The binder, a nanobody, covered a sheet face rich in aromatic side chains, and its bordering loops, on a fibronectin type-III domain-containing protein from Caldanaerobacter subterraneus subsp. tengcongensis.

Target: MTVPDEPVGFWVESIPGNDHTLLLTWSETKGAKYYEIYLVSDSTYKFIASTDKLEYYVTNLSPNTKYTFALIAVNELGPSNFVTASSTTDRGGHHHHHH

Starting binder: QVQLVETGGGLVQAGGSLRLSCAASGNTSNINPMGWYRQAPGKQRELVAAIYSGGTPIYADSVQGRFTISRDNAKNAVYLQMNSLTPEDTAVYFCNARQLLGGRRPSFDLYWGQGTQVTVSS

Modelled complex:
Amino acid sequence: MTVPDEPVGFWVESIPGNDHTLLLTWSETKGAKYYEIYLVSDSTYKFIASTDKLEYYVTNLSPNTKYTFALIAVNELGPSNFVTASSTTDRGGHHHHHH
Amino acid sequence: QVQLVETGGGLVQAGGSLRLSCAASGNTSNINPMGWYRQAPGKQRELVAAIYSGGTPIYADSVQGRFTISRDNAKNAVYLQMNSLTPEDTAVYFCNARQLLGGRRPSFDLYWGQGTQVTVSS
């Protein structure tokens, strides 16, 4: 048994009509029991949450602001390497209907 | 360095309860998560429960519903309430903590307590 593989398919997207939230999604990772999400700023990583799901809503963000997140998969042996993804929160100018 | 000290192990009859405690001392910045592993004779060490600083717990299937993990962030302490114990819960229980080391290239250190024996008799 080894630590999990690095997560793949890690994506961050804005939510139309919600200028303070970003949606994080990723693919199921071989060897993972759960995942950890971090906010990355300058040279620091700040823990946000853990989850066994493949998505997470990060709230209480500033509008029209770029955020970078890091994701790891974790199992009994420890964490994978970090992967990162970025997006910018909505300015409130997006359409109110979204699919 | 982080030091972990476990307390609360012992002998208990089946159906009984125990509460384990673990406190971290030393340089305790960025400890997340904290939790418990156990190892029975002849078996591999397995996760029992872990808890993040925000309060989110994780449990092994075998203890779900019977064990409750909690954390006091101010004391850097973690607790495991073990109810409805069976002989299969007999093991040495180890406190565990992971520390995120800062800087330009983040890394983790893992810390383990010395273990506390839990014995459940029929």

Numbering ran sequentially along each chain, not by an antibody scheme. Every structure, and every gain, loss or tie in binding, was computed rather than measured. Each candidate was built on and compared with the template, the best design so far.

## Candidate 1

The swaps were T to V at position 28 (CDR1) and R to P at position 105 (CDR3), where neither residue had steadily touched the target. With both adopted, the target was predicted to be held more tightly, and this became the template. Neither replacement made steady contact, so the interface offered no explanation.

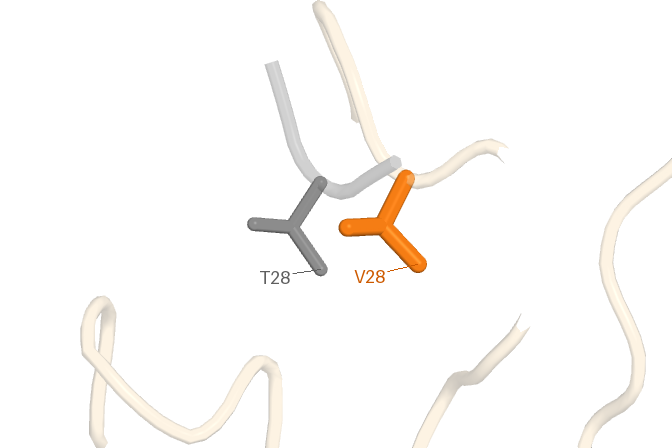
T to V at position 28, with no target residue near enough to draw; close-ups show old side chains gray, new ones orange and target residues blue. In every panel, a dashed line is a polar contact in that particular model; the text counts only contacts that most of the models share.

## Candidate 2

I to N at position 58 (CDR2) accompanied L to Q at position 110 (CDR3). I58 had rested on the target's Y34, and L110 had grazed its L77. The pair made the binder bind better in the model, and both were kept.

N58 stayed against Y34 and added a hydrogen bond to the target's S50, while Q110 grazed its P79. The pose shifted, bringing framework Y37 against the target's G78, and framework Q44 to its L77 and M1 backbone. The polar amide or the repositioning may have helped.

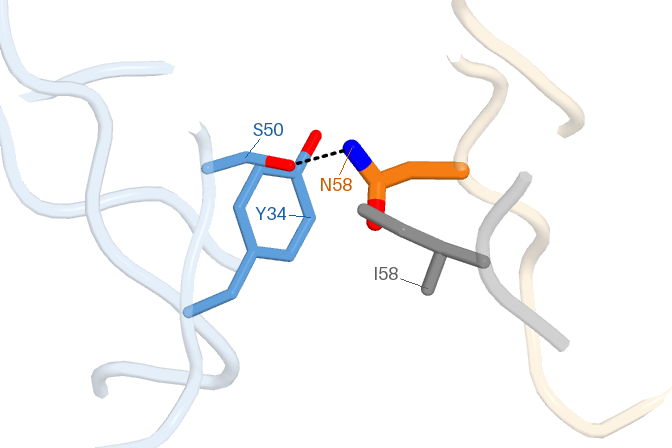
I to N at position 58, with target Y34 and S50.

## Candidate 3

In CDR3, G to I at position 102 joined F to G at position 108. G102 had skimmed the target's D42 and Y45; F108 had lain against its I72, P79 and F82. Predicted recognition deteriorated sharply. I102 gained contact with the target's S43, T44 and Y45, but G108 held nothing steadily. Losing the ring from that hydrophobic patch probably outweighed the gain.

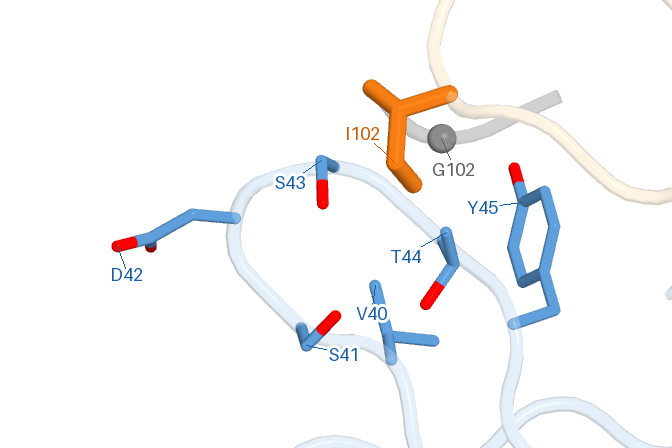
G to I at position 102, with target V40 through Y45.

## Candidate 4

N to I at position 58 came with S to L at position 107 (CDR3). N58 had engaged the target's Y34 and S50, and S107 had brushed its F82. Per the model, these swaps greatly lowered affinity. No reliable placement emerged. Isoleucine could not supply the S50 hydrogen bond, though L107 may also have contributed.

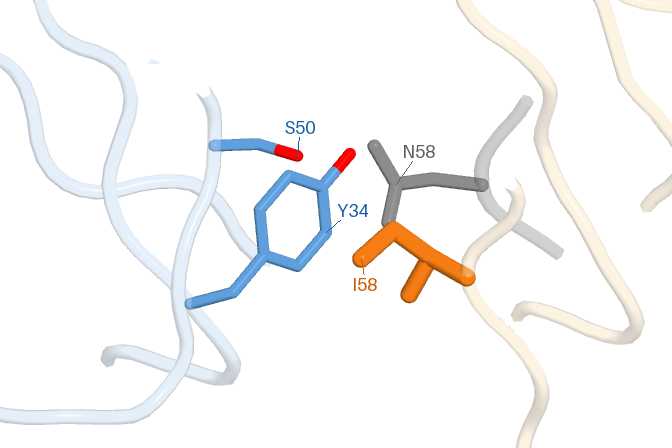
N to I at position 58, with target Y34 and S50.

## Candidate 5

The swaps were P to R at position 33 (CDR1) and L to V at position 100 (CDR3). P33 had lightly met the target's E36 and Y38; L100 had nestled against its Y38, Y45 and F82. The computed verdict was strongly affinity-reducing. The docking was uncertain, but valine may have been too short to reach those rings.

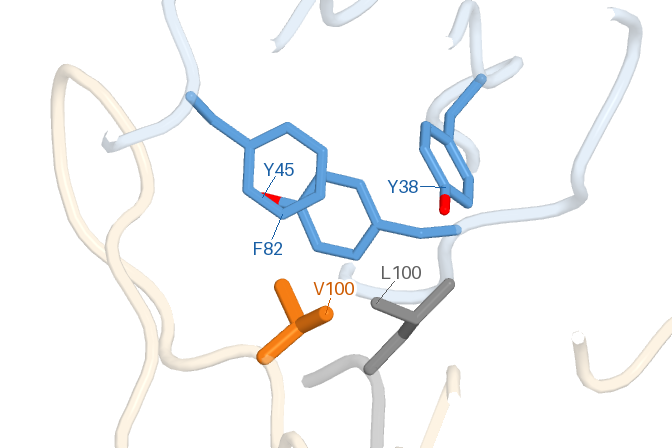
L to V at position 100, with target Y38, Y45 and F82.

## Candidate 6

N to M at position 30 (CDR1), a site without steady contact, joined F to M at position 108, whose ring had covered the target's I72, P79 and F82. Together they compromised predicted affinity. M30 reached the target's T44, but M108 retained only F82, suggesting that a flexible chain covered this patch less well than a ring.

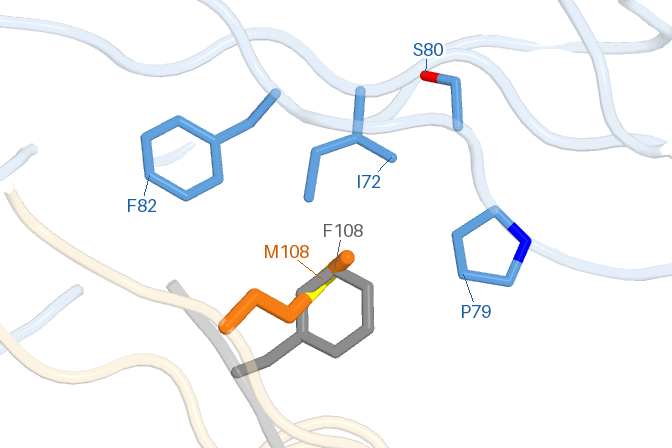
F to M at position 108, with target I72, P79, S80 and F82.

## Candidate 7

This candidate combined P to A at position 33, L to W at position 100 and S to I at position 107. L100 had sat among the target's Y38, Y45 and F82; the others had made only glancing contact. The target was predicted to be held far more weakly. No dependable pose resulted. Tryptophan may have been too bulky, but no swap was isolated.

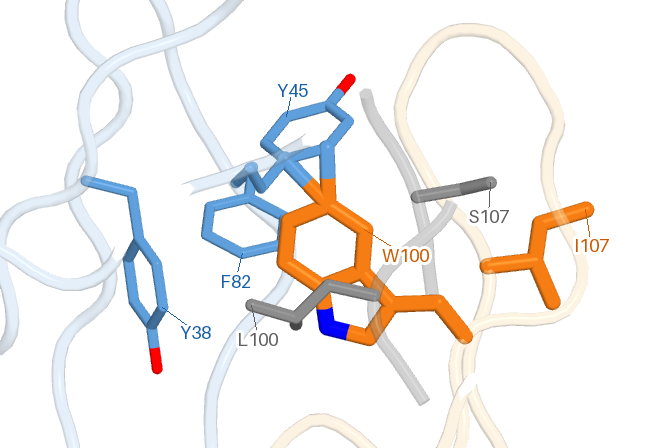
L to W at position 100 and S to I at position 107, with target Y38, Y45 and F82.

## Candidate 8

P to I at position 33, at the contact's fringe, accompanied R to Y at position 98 (CDR3). R98 had formed a salt bridge with the target's E36 and leaned on its P79. The modelled binder bound far worse and could not be placed with confidence. Tyrosine lacked the positive charge to pair with E36, a plausible cause.

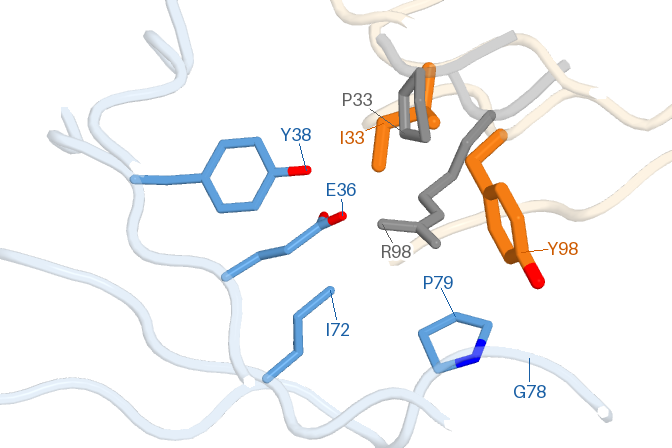
R to Y at position 98 and P to I at position 33, with target E36, Y38, I72, G78 and P79.

## Candidate 9

The swaps were Y to V at position 59 (CDR2) and P to T at position 106 (CDR3). Y59 had grazed the target's K33; P106 had rested on its F82 and T84. Predicted recognition deteriorated severely. The pose was unresolved, leaving altered CDR3 shape as only a possible cause.

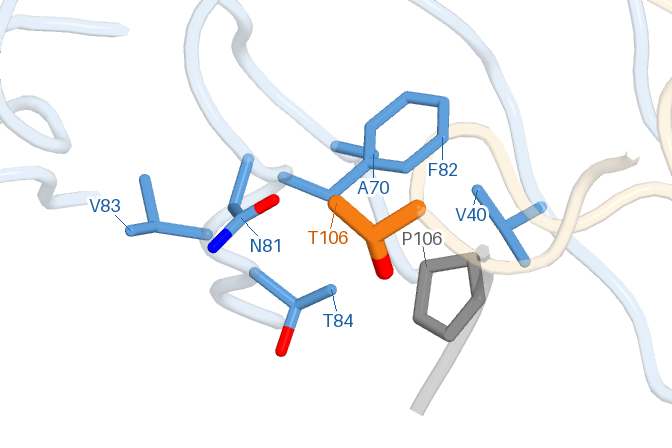
P to T at position 106, laid onto the template's pose, with target V40, A70 and N81 through T84.

## Candidate 10

N to Y at position 30 joined S to Y at position 107. N30 had lacked steady contact, and S107 had just reached the target's F82. Per the model, affinity fell steeply. No trustworthy complex emerged; perhaps these peripheral sites had little room for rings.

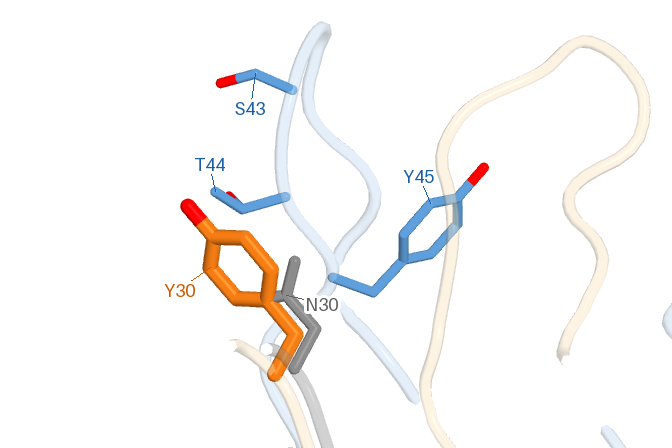
N to Y at position 30, with target S43, T44 and Y45.

## Candidate 11

P to Q at position 33 came with N to F at position 58. P33 had skimmed the target's E36 and Y38, while N58 had engaged its Y34 and S50. The pair was computed to be strongly affinity-reducing.

Q33 hydrogen-bonded to Y34, and F58 lay against Y34 and S50 without the hydrogen bond. The pose shifted, undoing the framework contacts gained in candidate 2. Every candidate replacing P33 fared much worse, hinting that proline shaped CDR1, though it never changed alone.

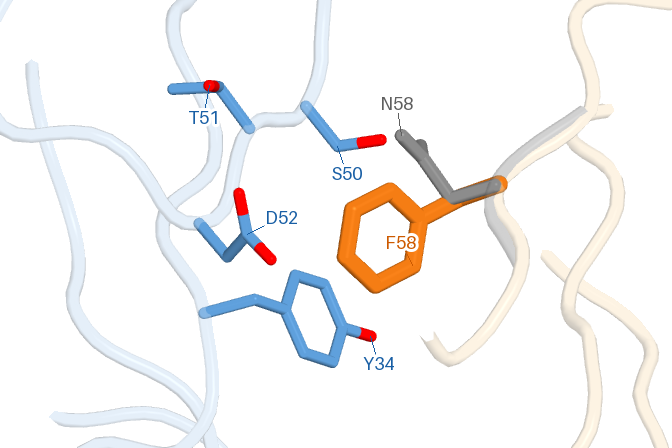
N to F at position 58, with the old binder laid onto the new pose, beside target Y34, S50, T51 and D52.

## Candidate 12

CDR3 received L to F at position 100, P to G at position 106 and S to T at position 107. L100 had contacted the target's Y38, Y45 and F82, P106 its F82 and T84, and S107 faintly its F82. Together the swaps improved predicted affinity, giving a new template.

F100 kept leucine's partners and added the target's I72, which F108 released. G106 and T107 made only light contact, and N58 moved its hydrogen bond from the target's S50 to Y34. The ring probably filled the aromatic cluster better, perhaps with glycine making room.

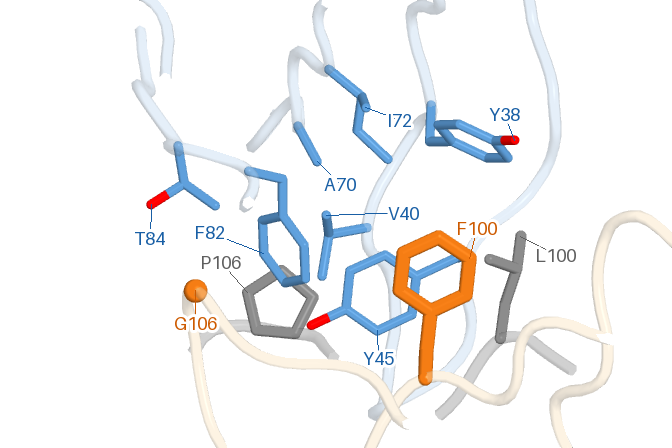
L to F at position 100 and P to G at position 106, with target Y38, V40, Y45, A70, I72, F82 and T84.

## Candidate 13

Y to M at position 52 (CDR2) joined G to L at position 106. Y52 had hydrogen-bonded to the target's E36 and lain against its Y38 and F47; G106 had brushed its N81 and F82. A far weaker hold was predicted, with no settled pose. Methionine offered neither ring nor hydroxyl, and leucine may have crowded CDR3.

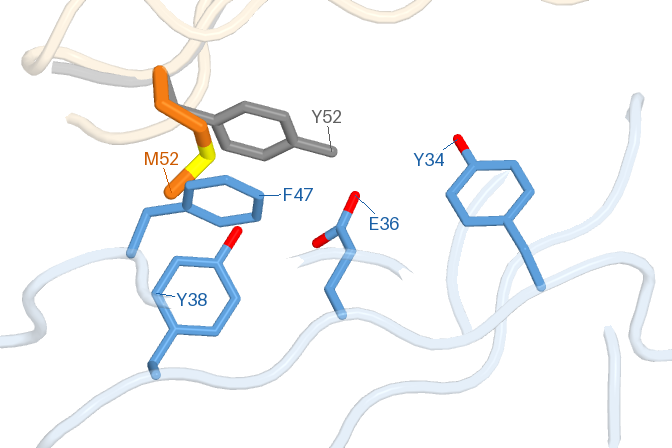
Y to M at position 52, laid onto the template's pose, with target Y34, E36, Y38 and F47.

## Candidate 14

The swaps were F to L at position 100, within the target's aromatic cluster, and G to E at position 106, lightly touching its N81 and F82. The modelled binder bound much worse, and its placement was unreliable. Leucine had served in earlier templates, so glutamate beside the hydrophobic patch, or the combination, was suspect.

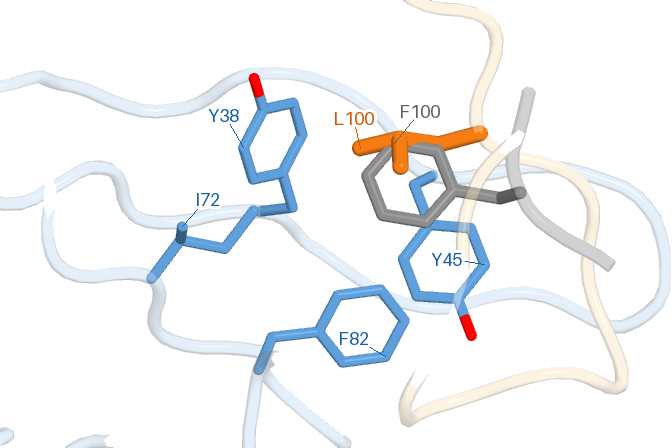
F to L at position 100, with target Y38, Y45, I72 and F82.

## Candidate 15

P to A at position 105 accompanied F to Y at position 108. P105 had grazed the target's Y45 and F82; F108 had covered its P79, S80 and F82. Predicted recognition deteriorated. Y108 kept those contacts and added hydrogen bonds to the P79 and S80 backbone, while A105 brushed only F82. The contacts did not explain the decline; burying a hydroxyl or losing proline's rigidity might have.

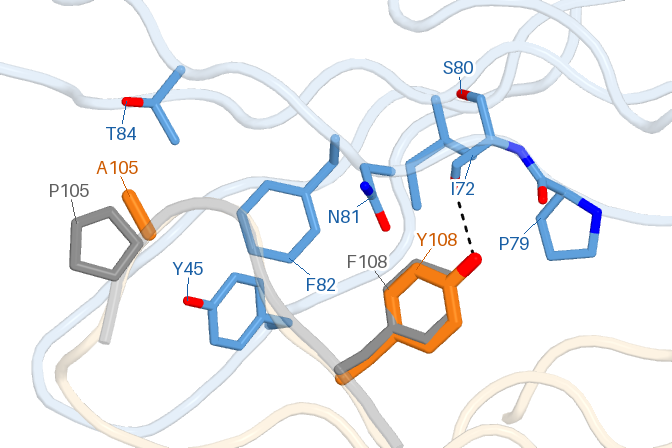
F to Y at position 108 and P to A at position 105, with target Y45, I72, P79 through F82, and T84.

## Candidate 16

T to F at position 56 (CDR2) joined F to V at position 100. T56 had rested on the target's F47, and F100 among its Y38, Y45, I72 and F82. Per the model, affinity dropped greatly. No convincing pose emerged. Valine again seemed too small, although F56 might also have clashed.

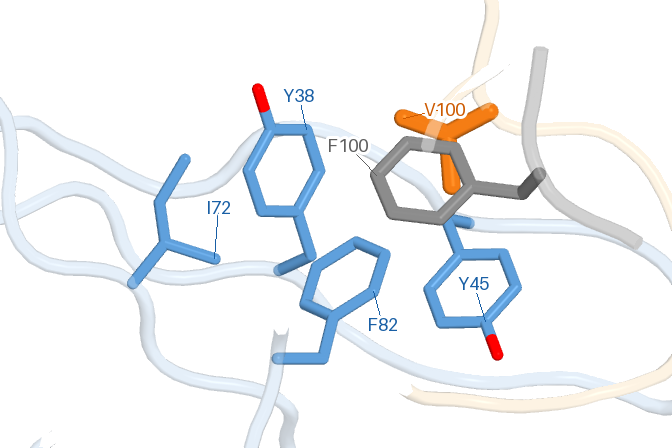
F to V at position 100, with target Y38, Y45, I72 and F82.

## Candidate 17

N to S at position 30 came with P to A at position 57 (CDR2). In this template N30 had hydrogen-bonded to the backbone of the target's S43, while P57 had lacked steady contact. The pair was computed to be affinity-enhancing and was kept. Neither replacement touched the target steadily, but N58 returned its hydrogen bond from the target's Y34 to S50, and F108 regained its I72, suggesting an indirect effect.

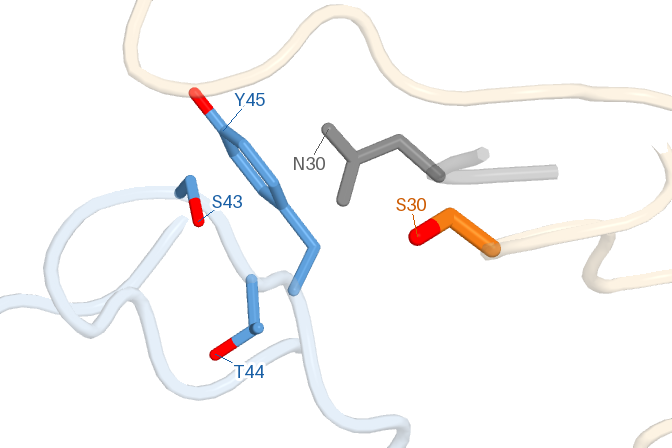
N to S at position 30, with target S43, T44 and Y45.

## What the predictions favored

Candidate 17 was the best overall, with a confidently modelled interface and predicted binding far better than at the start.

Final binder: QVQLVETGGGLVQAGGSLRLSCAASGNVSSINPMGWYRQAPGKQRELVAAIYSGGTANYADSVQGRFTISRDNAKNAVYLQMNSLTPEDTAVYFCNARQFLGGRPGTFDQYWGQGTQVTVSS

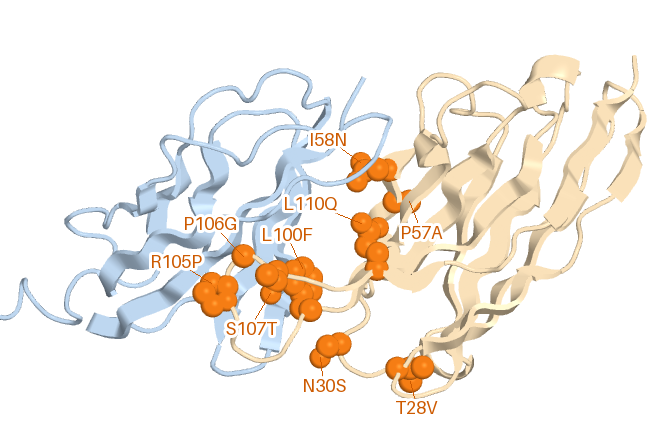
The final complex, target pale blue and binder pale orange, with side chains changed from the start as orange spheres.

The predictions favored phenylalanine at binder positions 100 and 108, covering the target's Y38, Y45, I72, P79 and F82. The target's E36 suited a positive charge from R98 and a hydrogen bond from Y52, which shared the target's F47 with T56. Small, polar N58 suited its Y34 and S50. Framework Y37, Q44 and L47 held the target's E76 to G78 loop, and D61 paired with its K33.

Because swaps always came together, the cautions were tentative. The predictions disfavored replacing P33, Y52, R98 or F108, putting valine or tryptophan at 100, making 58 hydrophobic, and placing large side chains at 30, 106 or 107.